# A minibinder against the nitrous oxide reduction protein of Bacillales

Sequence of the target, the nitrous oxide reduction protein: MKQLHVAFIAACAIFLGACSNDTYEPREIQAETDICAICNMSITHVDYAAQSVLKNGDTIVFDDMGCLMAYREEHGDENIGASYIRDFESNAWLNIQDASYVYDSEHWTPMNYGVLAFANEEAAQAFIDETSGELLAYTDLTTFNWGVHEH

Sequence of the starting binder: NFSPEEKREFLRKLADFIVEKIKGVDVSDPKQVRAFSKEILKRMIAVFGKDASTLRKAAVRLFAMVKKKAPDNPKTQVLSNKFQDYIDEELNN

Folding the sequences together gives this model.
Amino acid sequence: MKQLHVAFIAACAIFLGACSNDTYEPREIQAETDICAICNMSITHVDYAAQSVLKNGDTIVFDDMGCLMAYREEHGDENIGASYIRDFESNAWLNIQDASYVYDSEHWTPMNYGVLAFANEEAAQAFIDETSGELLAYTDLTTFNWGVHEH
Amino acid sequence: NFSPEEKREFLRKLADFIVEKIKGVDVSDPKQVRAFSKEILKRMIAVFGKDASTLRKAAVRLFAMVKKKAPDNPKTQVLSNKFQDYIDEELNN
């Protein structure tokens, strides 16, 4: 009984500590500590931020969706495990390939790209109906010219 | 507490107020912009609370509604950008 309980506890601890790292979980972004990989400035608006979790487990961070897309255009995605953007409505992390997007050059974003992310197409369309913008999928964003934008 | 629908209706009404009053605002005068922004922010805080992130995102929606209602008024983008700076100054700093 004593040996079985100790072995069970140790086995549970080993299983917990041996959890697979096949998932690329997003991390919290720290204002004034984390630096945008494109503009090389501290992140000031964490509620618009984006991140890429690399295959080695490291994280790179961006001021907004436009900065993330510019990075991918410049460097490719070969070493990226997963990328995330804040949901405009809930502030939850969304996988960039699953999110729906609204583009309008006049929607305020930290780096003036004008791209907002939503959990689904219905939420994005509801936002457009009351405001403005073009409904886009992630694949539409990959065809944009994401060149250098002013900060 | 306000429902999501009540918050949207509040923003629509606030957008109407802004469209009416923005015609008299000189956006190049910092005192006028600050006074106007202070009045808007006070009304928003009564509905959304004092959380800067919540207010910033509500302001994006608000000024997009303003632009939709008055698309030929160039002040809307200038005021929108200055309003975000005002939120940052008053609540984050």

All structures and outcomes described here were predicted by computation, and none was measured in an experiment.

## Helix 3 and its neighbouring helices

Step 1 made three replacements in the binder, V60F+K67Y+Q84R. On helix 3, V60 rested against target F88, and K67 lay along target E106 in a salt bridge. On helix 4, Q84 touched target W108. The combination was predicted to be about binding-neutral, so the starting design remained the current lead.

The larger F60 reached target H107 and F127 as well as F88, while Y67 and R84 had no lasting partners. The binder also shifted: its R8, R12 and K57 gained contacts with target E89, E130 and Y48, respectively, but its S53 and R56 lost their polar bonds to target D47, and R56 left target H45. Gains and losses may have cancelled.

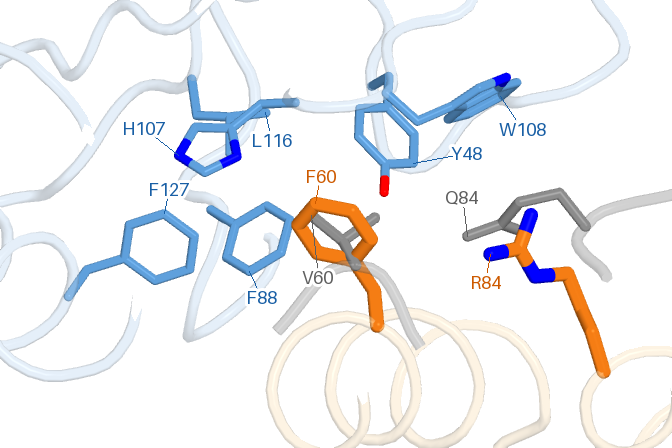
V60F and Q84R near target F88, H107, W108 and F127, with old side chains in gray, new ones in orange and target residues in blue. Only one of the repeated predictions is pictured each time, with dashes for its possible hydrogen bonds; the text counts only contacts that most of the models share.

Step 2 tried K57R on helix 3. The lysine lay against target D47 and F88 and hydrogen-bonded to the backbone of target D87 and F88. Against the target, the K57R form was predicted to perform worse than the current lead, and it was dropped. No reliable bound arrangement emerged. Because arginine kept the positive charge, the site probably depended on the size or hydrogen-bonding geometry of lysine.

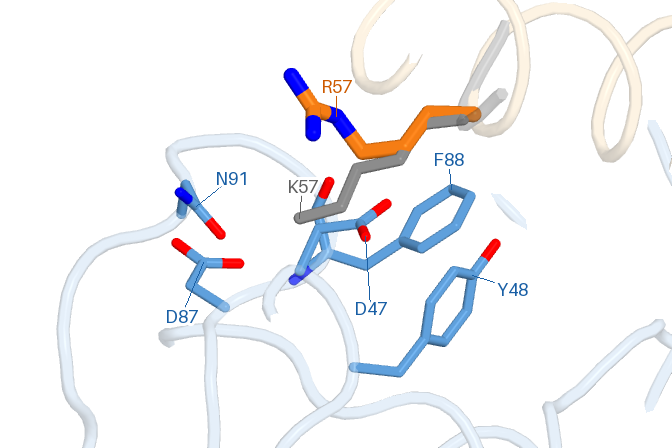
K57R beside target D47, D87 and F88.

Step 3 introduced R8P on helix 1, where the arginine only grazed target E130. Compared with the current lead, the binder carrying R8P showed essentially no change in computed affinity, and it was not kept. Proline grazed the same residue. It often disrupts helices, but was perhaps tolerated here because it lay early in the helix and displaced a side chain that did little in this design.

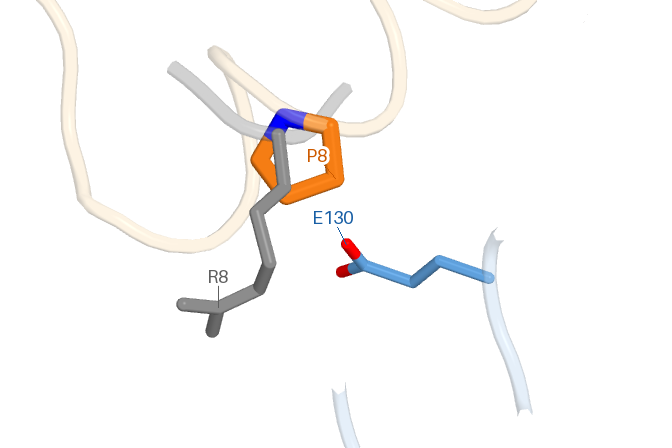
R8P near target E130.

Step 4 reversed a charge on helix 3 with R56E. The arginine leaned on target H45 and W108 and formed a salt bridge with target D47. Predicted affinity decreased relative to the current lead, so R56 stayed. The variant could not be placed on the target with confidence. A likely reason was that glutamate put a negative charge beside the aspartate and offered the two rings a shorter side chain.

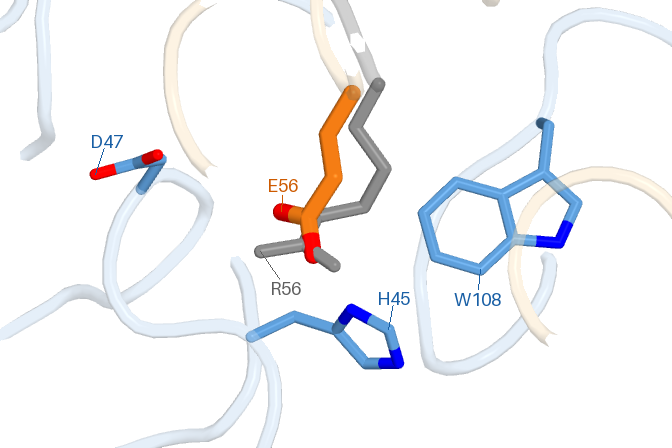
R56E among target H45, D47 and W108.

## Helix 1 opposite target E130

Step 5 made the replacement R12K on helix 1, where the arginine formed a salt bridge with target E130. In this variant, the modelled bond with the target was stronger than in the current lead, and R12K was carried forward.

K12 made no persistent contact with the target, and binder M65 no longer touched E130. These losses did not explain the improvement. One possibility was that removing the arginine freed the glutamate for other binder side chains.

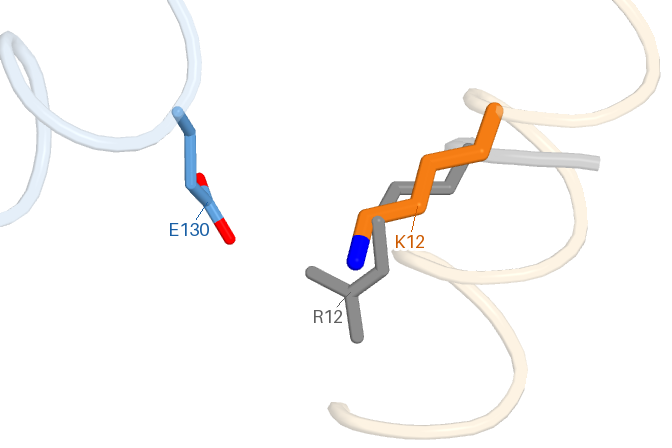
R12K near target E130.

Step 6 tested R8N. In the current lead, which now contained K12, binder R8 lay against target E130 and formed a salt bridge with it. R8N weakened predicted binding and was discarded.

N8 hardly reached E130. Binder K12 picked up a salt bridge to that glutamate, while binder R61 lost its own. Position 8 had tolerated proline when its arginine was scarcely engaged, so it seemed to matter only once the charges around E130 had rearranged. A neutral result in one sequence need not hold in the next.

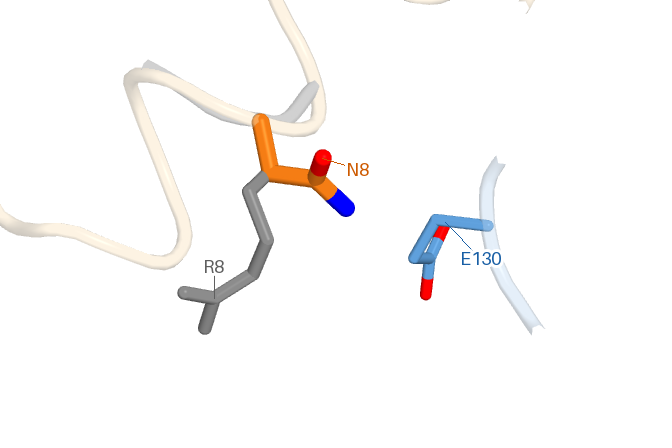
R8N near target E130.

## Helix 3 opposite the target's glutamates

Step 7 examined K67Y alone, replacing the lysine that lay along target E106 and paired with its charge. The replacement was about binding-neutral in the prediction and was not adopted. Tyrosine still rested on E106, without a salt bridge. This suggested that the lysine's charge pair added little, or that the ring's contact made up for it.

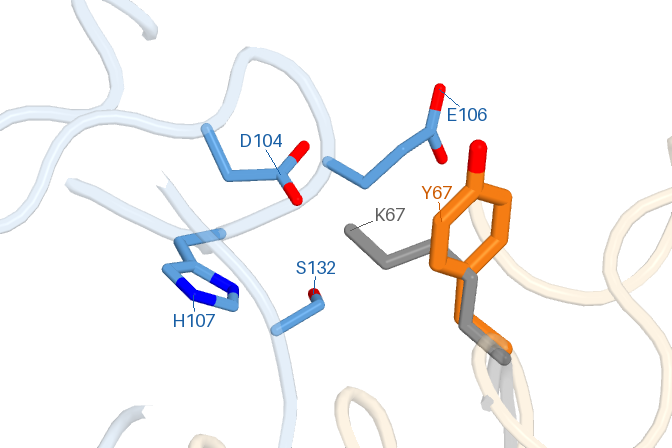
K67Y near target D104, E106, H107 and S132.

Step 8 combined R8Y+R61F+N81V. Binder R8 touched target E130 and formed a salt bridge with it. R61, on helix 3, paired with target E89 and E130 and leaned on target F127, while N81, on helix 4, just brushed target W108. This form was predicted to perform far worse than the current lead and was rejected.

There was no trustworthy complex from which to read new contacts. Taking two positive partners away from an acidic patch was a plausible cause, although the loss could not be assigned to any one replacement.

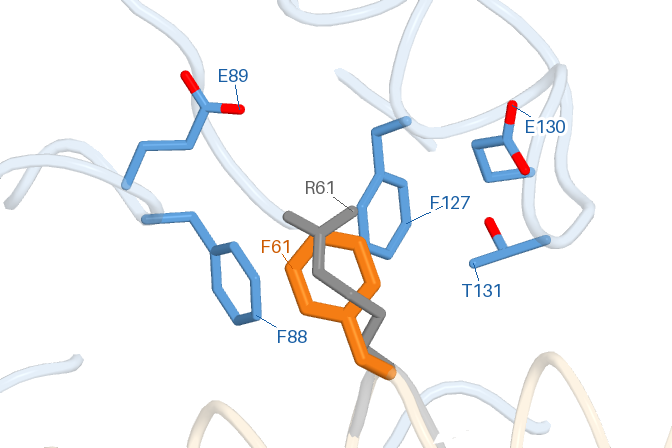
R61F among target E89, F127, E130 and T131.

Step 9 tried K67L, again removing the lysine's contact and salt bridge with target E106. Compared with the current lead, the binder carrying K67L showed about the same expected affinity, and lysine was retained. Leucine lay against E106, and binder M65 regained contact with target E130. As with tyrosine, an uncharged side chain apparently could do about as much here as lysine did.

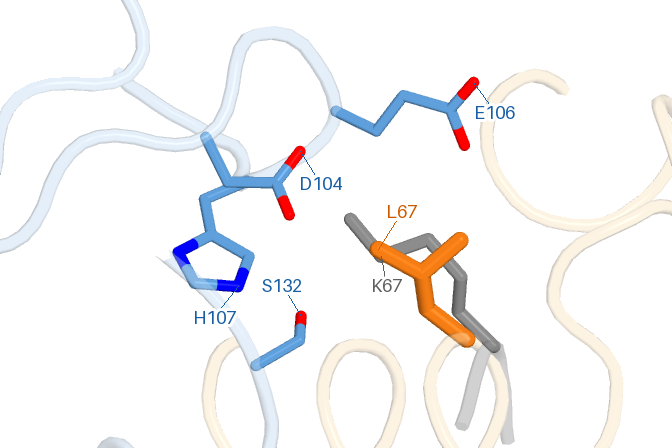
K67L near target D104, E106, H107 and S132.

## The site beside target D47 and F88

Step 10 introduced K57T. In the current lead, binder K57 rested on target D47 and F88 and gave a hydrogen bond to the F88 backbone. Computed affinity decreased sharply, and the replacement was set aside. No dependable binding position was found. Threonine was probably too short to reach that backbone, and its branching near the main chain is also a poor fit for helices.

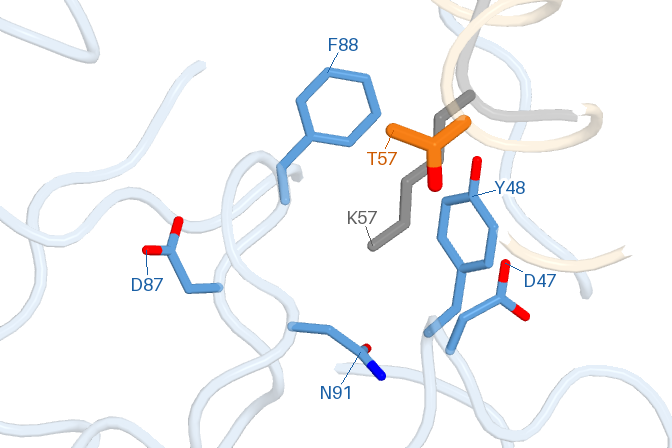
K57T beside target D47, F88 and N91.

Step 11 used K57A to trim the same lysine, with its contacts to target D47 and F88, to a methyl group. The modelled bond with the target was far weaker than in the current lead, which stayed in place. The binder's placement was again uncertain. Since alanine suits helices well, the missing side-chain contacts were a likelier explanation than a disturbed helix.

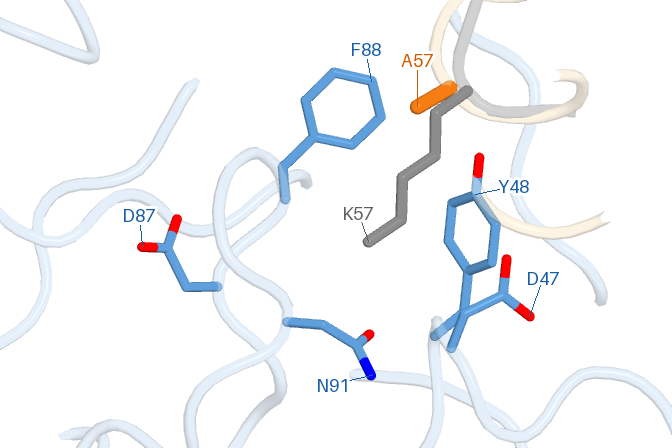
K57A beside target D47, F88 and N91.

Step 12 returned to K57R, now alongside K12, replacing the lysine that touched target D47 and bonded to the backbone of target F88. The replacement greatly weakened predicted binding relative to the current lead and was not kept.

Once more, no convincing complex formed in the model. Two short side chains and a larger positive one had all failed to stand in for lysine. The site seemed to need a long, slender chain ending in a compact charged group.

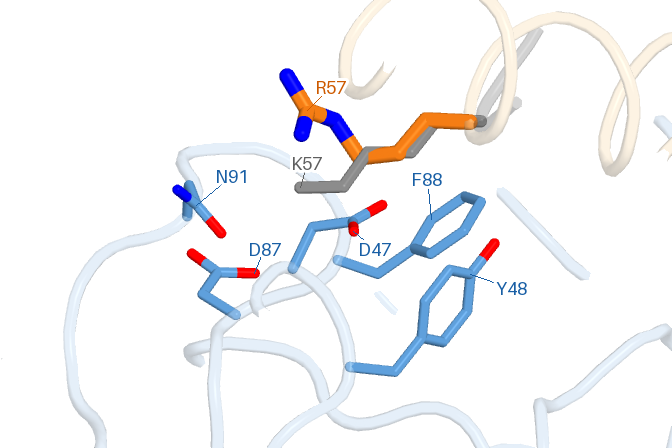
K57R beside target D47, F88 and N91.

## The target's E106 and T131 loops, and the binder's helical body

Step 13 made the replacement K67R, at the helix 3 lysine that lay along target E106 in a salt bridge. K67R was a predicted gain for binding and joined R12K in the current lead.

Arginine preserved both interactions and added a hydrogen bond to the E106 backbone. Its broad end group carries several hydrogen-bond donors, which probably let it hold side chain and backbone together, as lysine, tyrosine and leucine had not. The same exchange thus had opposite effects at binder positions 57 and 67.

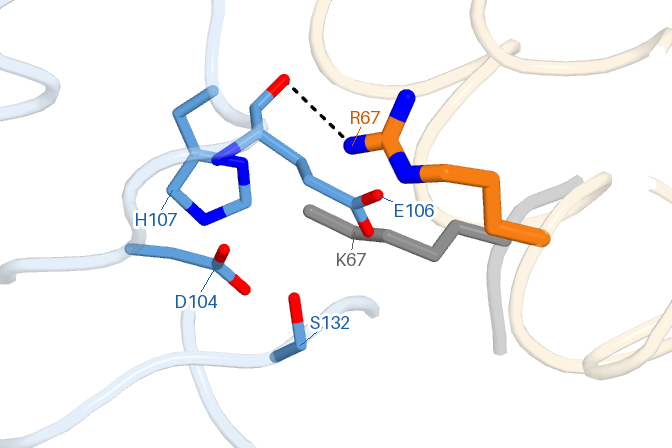
K67R near target D104, E106, H107 and S132.

Step 14 tested S37N on helix 2, where the serine had no regular contact with the target. The S37N form was predicted to perform on a par with the current lead and was not carried forward.

Asparagine found no target partner either. Elsewhere, binder R67 lost its salt bridge to target E106, and binder Q77 stopped resting on that residue. The unchanged outcome fitted the idea that this salt bridge was not decisive in itself.

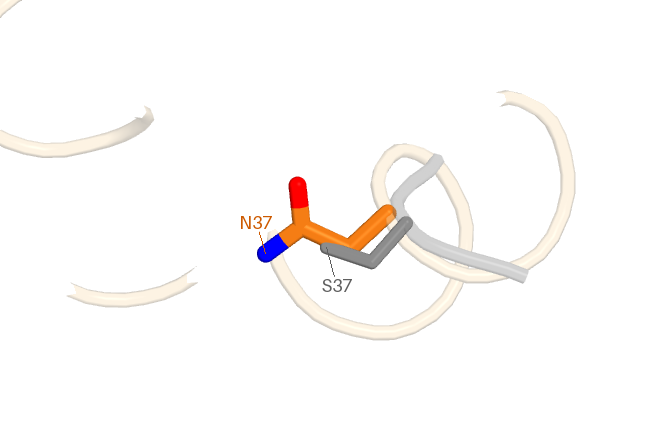
S37N on the binder, with no target residue near enough to be drawn.

Step 15 combined E9K+R61K+S80Q. Binder E9, on helix 1, and S80, on helix 4, had no stable target contacts. R61 formed salt bridges with target E89 and E130 and touched target F127. Compared with the current lead, this binder showed a gain in predicted affinity, and all three replacements were kept.

Q80 hydrogen-bonded to the backbone of target E106 and lay against target W108. K61 gave up E89, held on to E130 and F127, and added contact with target T131. K9 had no steady partner, though its charge may have suited the acidic target. Glutamine's longer reach was a plausible contributor, but no variant separated the three effects.

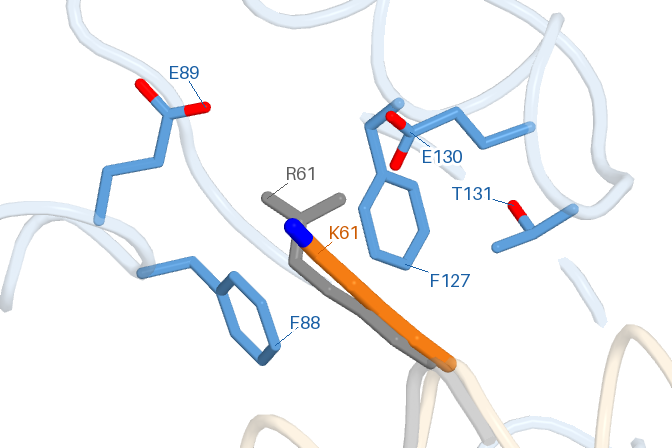
R61K among target E89, F127, E130 and T131.

Step 16 introduced R67H. In the current lead, the arginine lay against target E106, paired with its charge, and hydrogen-bonded both to its backbone and to target H107. Expected affinity fell steeply, so R67 was retained.

Histidine merely rested on E106. Binder K68 and Q77 also lost their hydrogen bonds to the backbone of target D129 and E106, respectively. The shorter, mostly uncharged side chain probably could not maintain the arginine's network, and nearby contacts may have loosened with it.

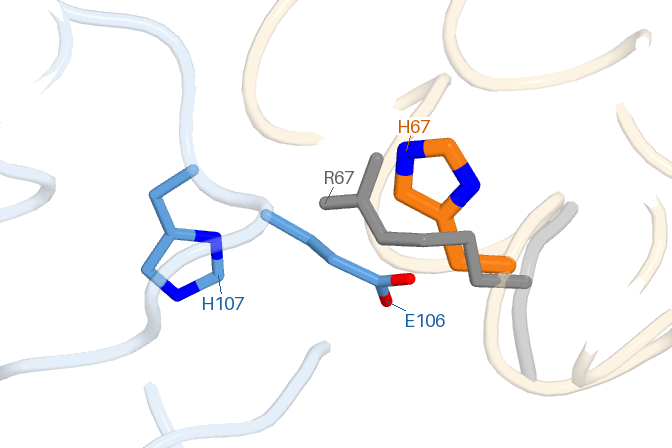
R67H beside target E106 and H107.

Step 17 tried K68I on helix 3, where the lysine hydrogen-bonded to the backbone of target D129 and T131. In this variant, the modelled bond with the target was about as strong as in the current lead, which was left unchanged. Isoleucine lost both hydrogen bonds and settled against T131. That contact may have compensated, or the bonds may have been worth little in competition with water.

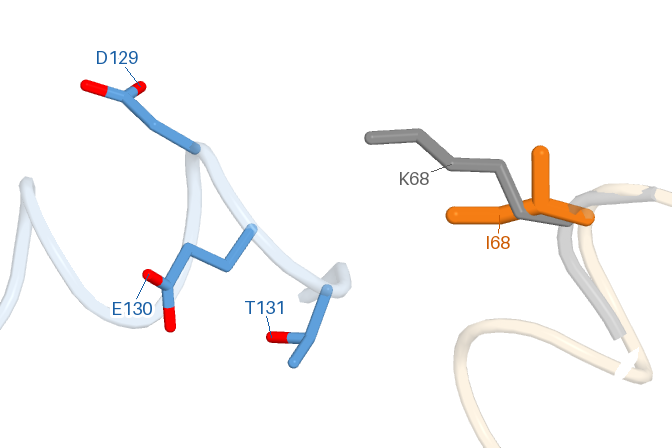
K68I near target D129, E130 and T131.

Step 18 made the replacement R67Q, at the arginine that engaged the side chain and backbone of target E106 and bonded to target H107. R67Q greatly weakened predicted binding relative to the current lead and was discarded.

Glutamine touched E106 but made none of the polar bonds, and binder V60 lost contact with target H107. As with histidine, polarity alone seemed insufficient without arginine's reach and multiple donors. The neutral results for tyrosine and leucine did not contradict this, since they were comparisons with lysine in an earlier design that lacked this network.

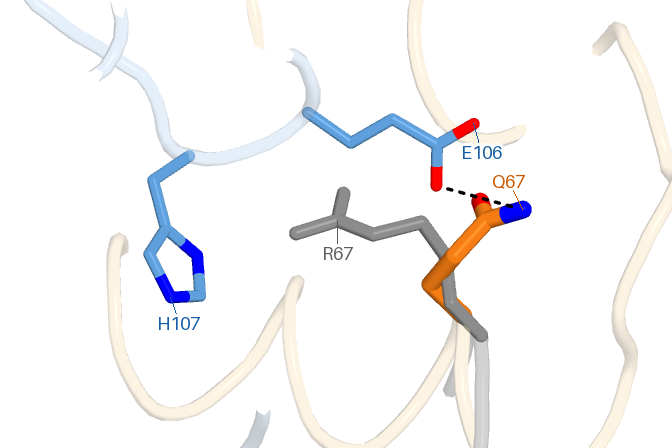
R67Q beside target E106 and H107.

## The interface as a whole

The best design came from step 15 and carried E9K+R12K+R61K+K67R+S80Q. It was predicted to bind far better than the starting design, and its interface was modelled with confidence.

Sequence of the final binder: NFSPEEKRKFLKKLADFIVEKIKGVDVSDPKQVRAFSKEILKRMIAVFGKDASTLRKAAVKLFAMVRKKAPDNPKTQVLQNKFQDYIDEELNN

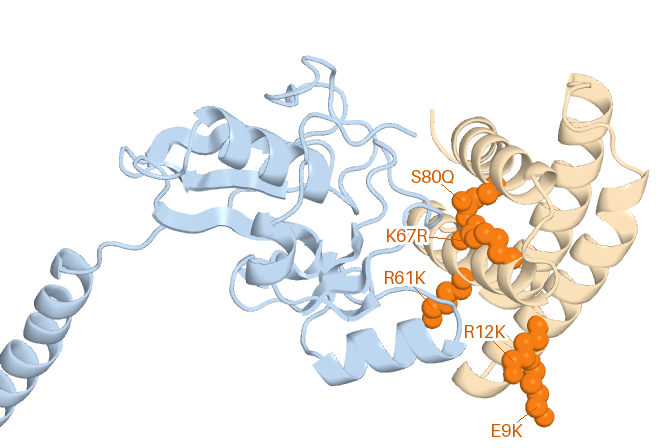
The whole final complex, with the target in pale blue, the binder in pale orange and the side chains that differ from the start as orange spheres.

The predictions favored a binder whose helix 3 presented positive side chains to an acidic target, each with a shape suited to its site. Position 57 called for lysine, which in the final design bonded to target N91 and the backbone of target F88. Position 67 did best with arginine, bonded to target E106 and H107. Position 56 favored arginine over glutamate beside target H45, D47 and W108. Near target E130, the favored arrangement was R8 with K12 and a positive residue at binder position 61, although that last position was never changed alone.

Other binder residues supported these in the model without being tested singly. S53 bonded to target D47, while the small nonpolar V60 and A64 met target F88 and T131, respectively. On helix 4, Q77, Q80 and Q84 lined the target loop from E106 to W108, and binder D88 bonded to target H45.

The predictions argued against shortening or enlarging binder K57, reversing the charge of R56, exchanging R67 for histidine or glutamine, and removing R8 once it had engaged target E130. No step that introduced larger nonpolar or aromatic groups improved predicted binding. The favored side chains were chiefly long, positive or polar ones, able to reach the target's acidic groups and the backbone of its loops.